# Fitting a minibinder to cysteine dioxygenase type I

This site on cysteine dioxygenase type I from Lapillicoccus mixes greasy side chains with charged ones and with exposed loop backbone. A binder has to cover the nonpolar surface while supplying partners for the polar groups it takes away from water.

Target sequence: MTTTLHRALVHSSAAELERVARRFAANPNLHLLLPDPEPGADPGERTWARLADEDGVEVWLISWPERAATGWHDHGGSVGAFAVARGAVVEEIFDGRDVRRRRLGEGDSRAFGEHHVHNVVGVAEGRSLTVHAYAPRLETMTSYVLGDTGLVPTGTTSEREDW

Starting binder, 78 residues: LDETFTVTVAGDGITLTFENRFESLSDDEDDEDAPVRLTNRPIRRVTSGGSVSEDELEFTNTITLKQARSIIRKYRAQ

Predicted complex (target, then binder):
Amino acid sequence: MTTTLHRALVHSSAAELERVARRFAANPNLHLLLPDPEPGADPGERTWARLADEDGVEVWLISWPERAATGWHDHGGSVGAFAVARGAVVEEIFDGRDVRRRRLGEGDSRAFGEHHVHNVVGVAEGRSLTVHAYAPRLETMTSYVLGDTGLVPTGTTSEREDW
Amino acid sequence: LDETFTVTVAGDGITLTFENRFESLSDDEDDEDAPVRLTNRPIRRVTSGGSVSEDELEFTNTITLKQARSIIRKYRAQ
């Protein structure tokens, strides 16, 4: 019955989303779902594909060139998690005084709550792959810059053209 | 013409299913209407009946013909 409840109402605990992200990240064929590069595309830009948007959960696959970064952002009140399928990223958070950094390689994952603000940077040579799960689906994202007084919002998007 | 295909991600596999509107995605002449399954391992059919058994997750999404052809091309190139 647990599987049926999960399918009928996918929620929502960060731990459950982390399990979802890790399960997708273990699929060796996920890279096939990424879009083809456009002619003249910047090889330094991330690319992505939506893997799922159903049952209250949205799942994204993101490919990271080395040094590509999201910038500081939140998740519009959604709870989330991500897992590293290939390569490595660094997650940065601001704790009110200092930037905290954590490197995550293949098999590593992070779960986070509805108020989480972070910056994520690809750090492996070549392209890294990560899977991100959110509940509810992403509706908005606010971007930030880290200024003298902490994180300062710079805009909110609602079309999911981010990162 | 809007052509749509279903991509399903389950276990270690990716399955492409299309509505058979214009053309098969397969270059194989004996697979006119069969779903295209992409995996790096022999397939155990755990999707019969639609139930996800044990620890398998199953998610489905809709993609365009261009996306479907790109997926197959990349799979064949690896």

All structures and binding outcomes here are computational estimates, and none has been measured. Each mutant is built on the best design so far, called the parent, and compared with it.

At the start, the binder's fourth strand lays L57 and F59 against the target helix bearing V20, R23 and F24. The binder's own helix meets the target's L32, L33 and D36.

## The third strand and the first hairpin

The first mutant swaps N to H at position 40, and predicted binding is essentially unchanged. In the binder's third strand, N40 has no lasting target contact, whereas histidine rests on the target's F24. Binder Q78 gains a hydrogen bond to target N29, but binder D12 loses its hold on target P28 and N29. These changes may cancel, and the starting design remains the parent.

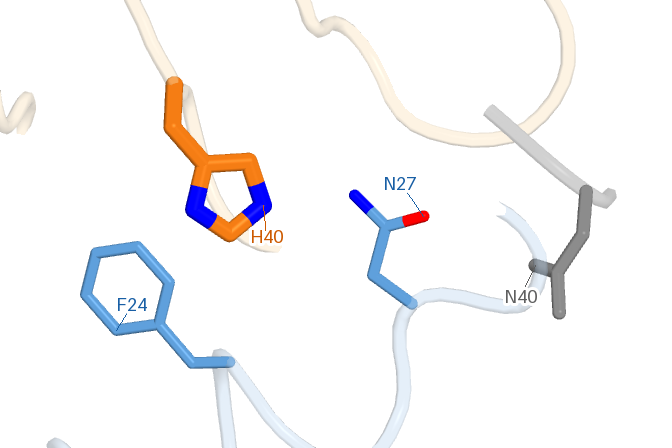
N to H at position 40 near target F24 and N27, with the old binder overlaid on the new pose (old side chain gray, new orange, target blue). Each close-up shows one of several predicted models, with close polar atoms joined by dashes; the discussion ignores those that don't recur across predictions.

With I to A at position 14, predicted binding is reduced. In the parent, this second-strand isoleucine leans on the target's N29 and L33. The mutant has no reliable pose and is dropped. Alanine is probably too short to fill that space.

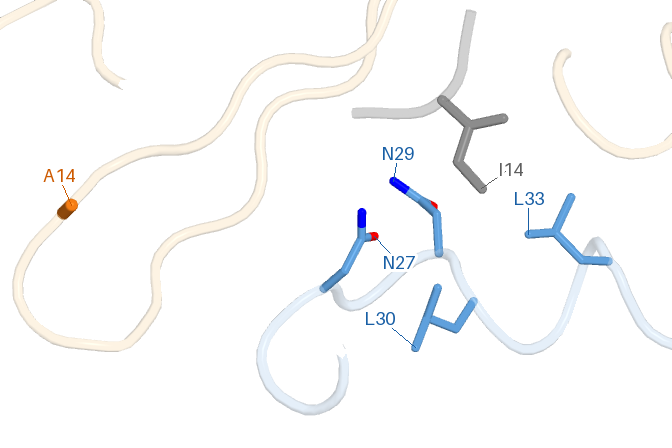
I to A at position 14, overlaid on the parent's pose beside target N27, N29, L30 and L33.

## The first and fourth strands

Pairing V to I at position 7 with D to E at position 55 greatly improves predicted binding. The binder shifts on the target. Its V7 only grazes target L33, but I7 sits against P28 and N29. Its D55 offers a backbone hydrogen bond to target R23, while the longer E55 forms salt bridges with R19 and R23.

Binder V9 also moves from target F24 to P28, and binder F18 settles on A26 and N27. Extra reach plausibly helps at both swapped positions, though this mutant cannot divide the credit. It becomes the parent.

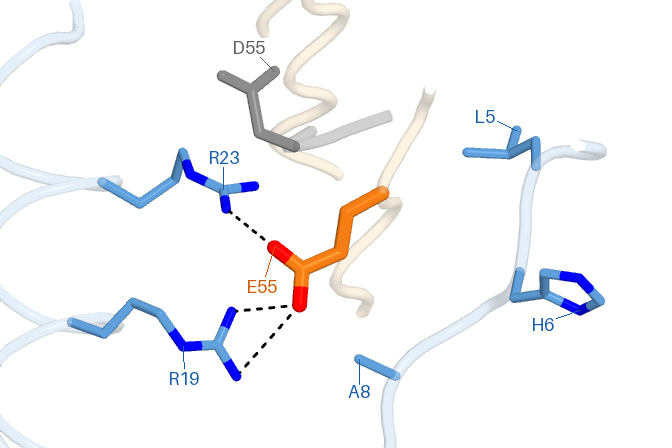
D to E at position 55, with target L5, R19 and R23 among the residues shown.

## The binder's helix

Swapping K to R at position 74 ranks far lower. The parent's lysine hydrogen-bonds to the backbone of target L32 and L34, lies against L32 and forms a salt bridge with D36. Arginine keeps the charge, yet yields no trustworthy pose. Its broad, flat tip may not fit where lysine's compact amino group does, so K74 stays.

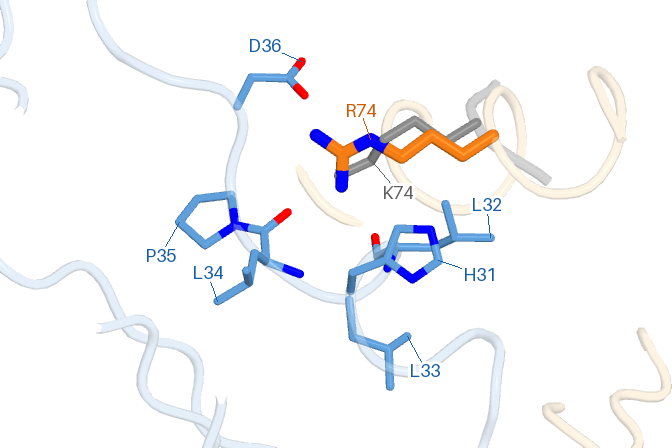
K to R at position 74, overlaid on the parent's pose by target residues H31 through D36.

## The sheet facing the target's P28 loop

The next mutant combines L to I at position 16 with F to I at position 18, and predicted binding is sharply reduced. Position 16 is marginal with either side chain. Binder F18, however, covers target A26, N27 and P28, and I18 keeps no stable contact. The pose moves, taking binder I7 off target P28, and binder P42 and R44 off R23. Losing the ring is a likely cause, but the swaps are not separated. Neither is kept.

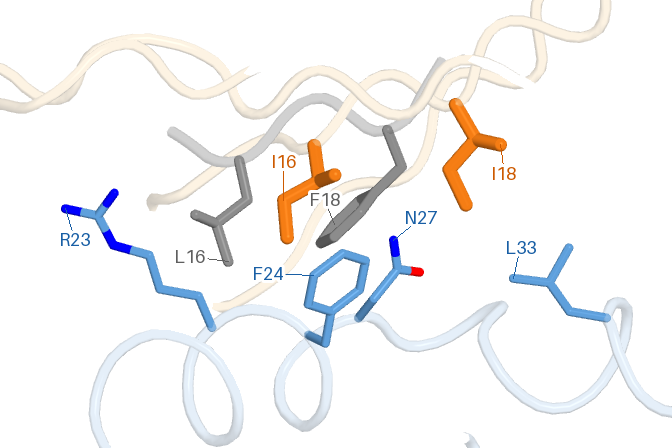
L to I at position 16 and F to I at position 18 near target R23, F24, N27 and L33, with the old binder overlaid on the new pose.

Changing I to V at position 7 greatly reduces predicted binding. Valine gives up isoleucine's contacts with target P28 and N29, and as the binder shifts, its V9 and F18 lose contacts on the same stretch. Because E55 is still present, this mutant isolates position 7: one extra carbon appears to help seat the whole sheet. The parent keeps I7.

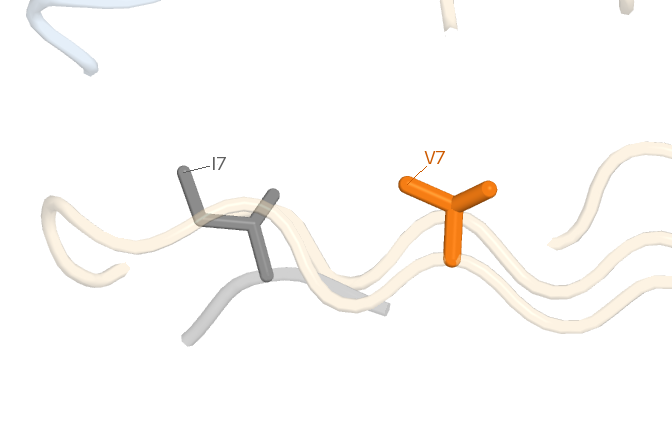
I to V at position 7, with the old binder overlaid on the new pose and no target residue near enough to draw.

## Around the target's R23 and F24

A swap of P to Q at position 42 ranks much lower. The third-strand proline lies against target R23 and makes a backbone hydrogen bond to it. Glutamine gives no dependable pose and is discarded. Its polar amide may be a poor cover for the hydrocarbon part of that arginine.

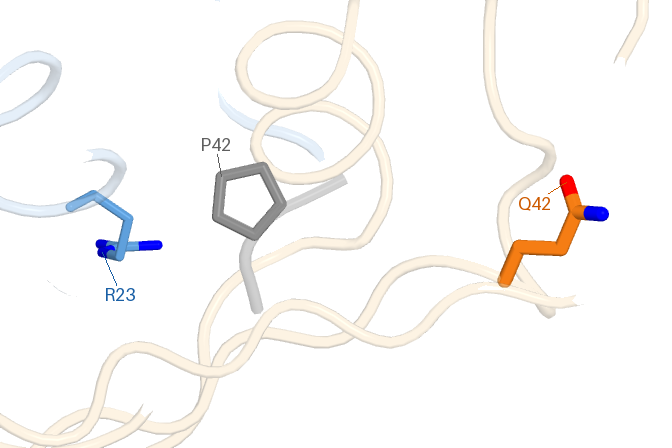
P to Q at position 42, overlaid on the parent's pose next to target R23.

N to H at position 40 is tried on the current parent, and predicted binding is improved. Here binder N40 already touches target F24 and hydrogen-bonds to the backbone of L51. Histidine preserves both interactions and also presses its ring against L51. Further away, binder V52 and E54 gain hydrogen bonds to target T2 and T4.

This swap made no real difference in the starting design, so its value seems to depend on how the binder is seated. The mutant is the new parent.

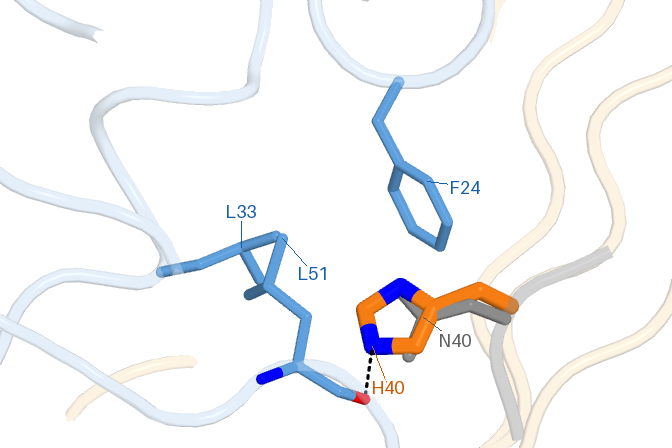
N to H at position 40 beside target F24, L33 and L51.

## Across the face of the sheet

Predicted binding falls steeply with V to Y at position 9. Both side chains contact target P28, but in the mutant binder I7 loses target N29, and binder T60 no longer nestles against target E54. Tyrosine's bulk may disturb the fit, although these small changes do not fully explain so large a drop. V9 stays.

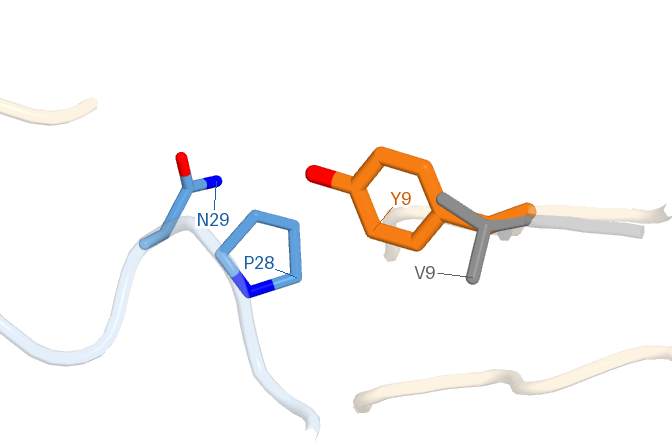
V to Y at position 9 next to target P28 and N29.

Together, F to V at position 18 and S to M at position 53 rank far lower. Binder S53 only brushes target M1 and T3, while binder F18 spans A26 to P28. The mutant's pose is too uncertain to assign new contacts. A small valine plausibly leaves that patch uncovered, but methionine could contribute too, and both swaps are dropped.

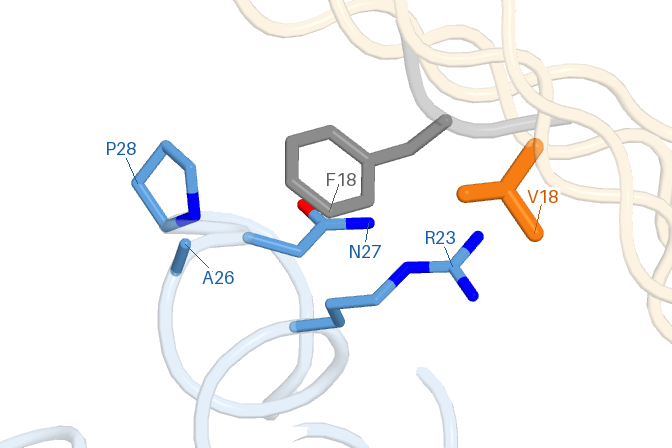
F to V at position 18, shown with target R23, A26, N27 and P28.

For P to W at position 42, predicted binding is about level with the parent's. Tryptophan lies on target R23 as proline does, hydrogen-bonds to its backbone and extends to F24. Binder F59 picks up target V57, but binder V52 and E54 lose backbone hydrogen bonds to the target's N-terminus. There is evidently room in the model for a large side chain, with no net gain, so the parent stands.

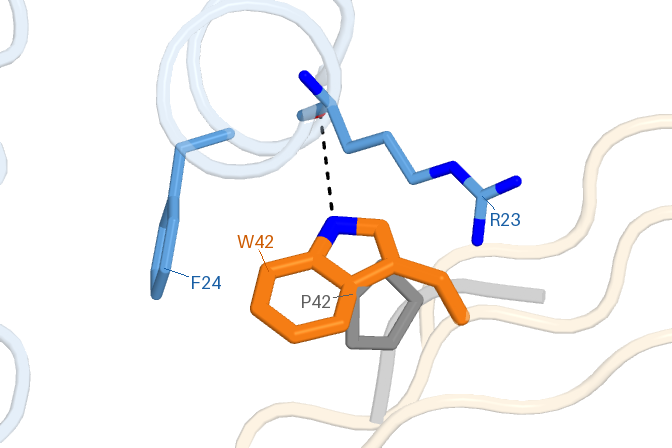
P to W at position 42 beside target R23 and F24.

Combining I to V at position 7 with V to S at position 52 leaves predicted binding much reduced. Binder V7 trades target P28 and N29 for a glancing touch on L33, and S52 lacks V52's backbone pairing with target M1 and T2. Binder F18 leaves its patch as several contacts of the starting pose return. Since valine at position 7 was costly alone in an earlier parent, serine need not be responsible. Neither swap is carried forward.

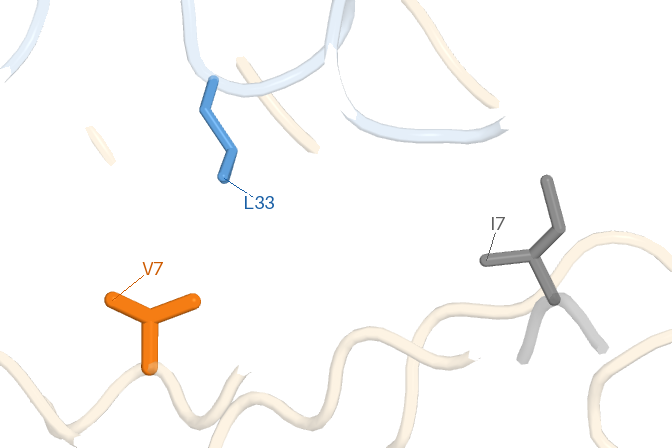
I to V at position 7 near target L33, with the old binder overlaid on the new pose.

The mutant with F to W at position 59 ranks far lower. This fourth-strand phenylalanine fits among target V20, F24 and A52. Tryptophan produces no convincing pose, which suggests that its double ring overfills the hollow. F59 is retained.

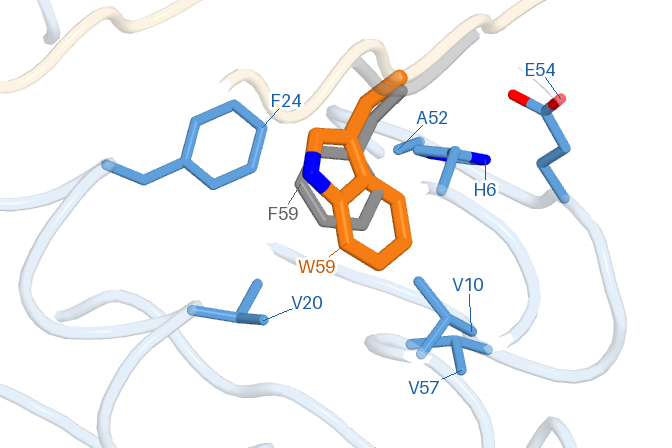
F to W at position 59 among target residues including V20, F24, A52 and V57.

When F to Y at position 18 accompanies E to K at position 55, predicted binding drops heavily. The binder shifts, and neither new side chain holds a target contact. Gone are F18's cover of target A26 to P28 and E55's contacts with target L5, R19 and R23. Lysine would be expected to repel those arginines, and tyrosine's hydroxyl may be hard to accommodate. Either could be responsible, and the parent is kept.

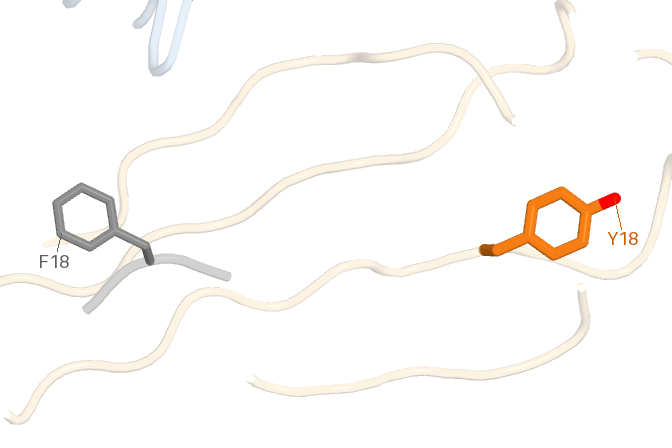
F to Y at position 18, with the old binder overlaid on the new pose and no target residue within drawing range.

With P to M at position 42, predicted binding is improved. Methionine retains proline's packing and backbone hydrogen bond at target R23 and adds contact with F24, although binder V52 and E54 lose some hydrogen bonds to the target's N-terminus. Tryptophan also reaches F24, so that contact alone is not the explanation. A flexible, nonpolar chain may fit better than a rigid ring or glutamine's amide. This mutant becomes the parent.

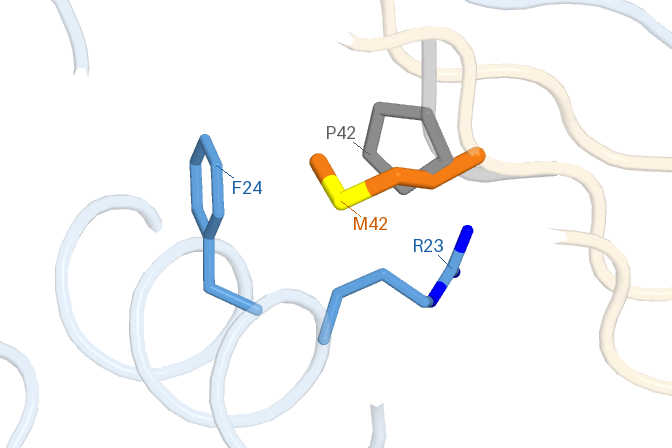
P to M at position 42 beside target R23 and F24.

## What this target wants from a binder

The best design carries I7, H40, M42 and E55. It ranks far higher than the start and has a confidently predicted interface.

Final sequence: LDETFTITVAGDGITLTFENRFESLSDDEDDEDAPVRLTHRMIRRVTSGGSVSEEELEFTNTITLKQARSIIRKYRAQ

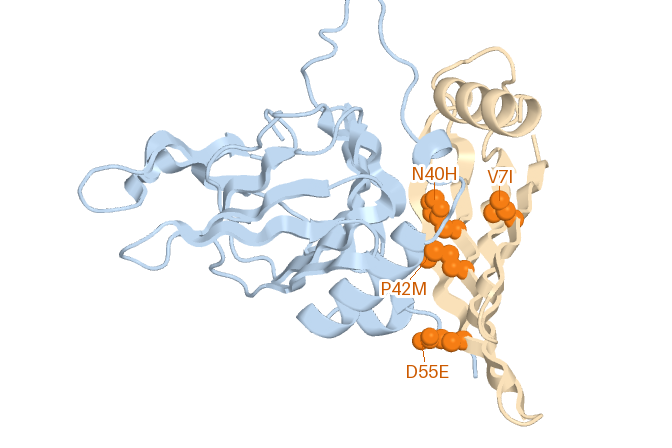
The final complex, with the target pale blue, the binder pale orange and the side chains that differ from the start as orange spheres.

The predictions favor close nonpolar cover of the target's A26 to N29 stretch, with isoleucine at binder position 7, valine at 9 and phenylalanine at 18, though position 18 is never varied alone. Around target F24, they favor phenylalanine at binder position 59, histidine at 40 and methionine at 42.

Polar partners complete the modelled interface. Binder E55 faces target R19 and R23, binder T60 and N61 bond to the target's R50 to E54 strand, and binder S70, R73 and K74 converge on target D36.

The predictions disfavor shortening I7, enlarging V9 or F59, placing glutamine at 42 and replacing K74 with arginine. Less certainly, they warn against giving up F18 or putting a positive charge at 55.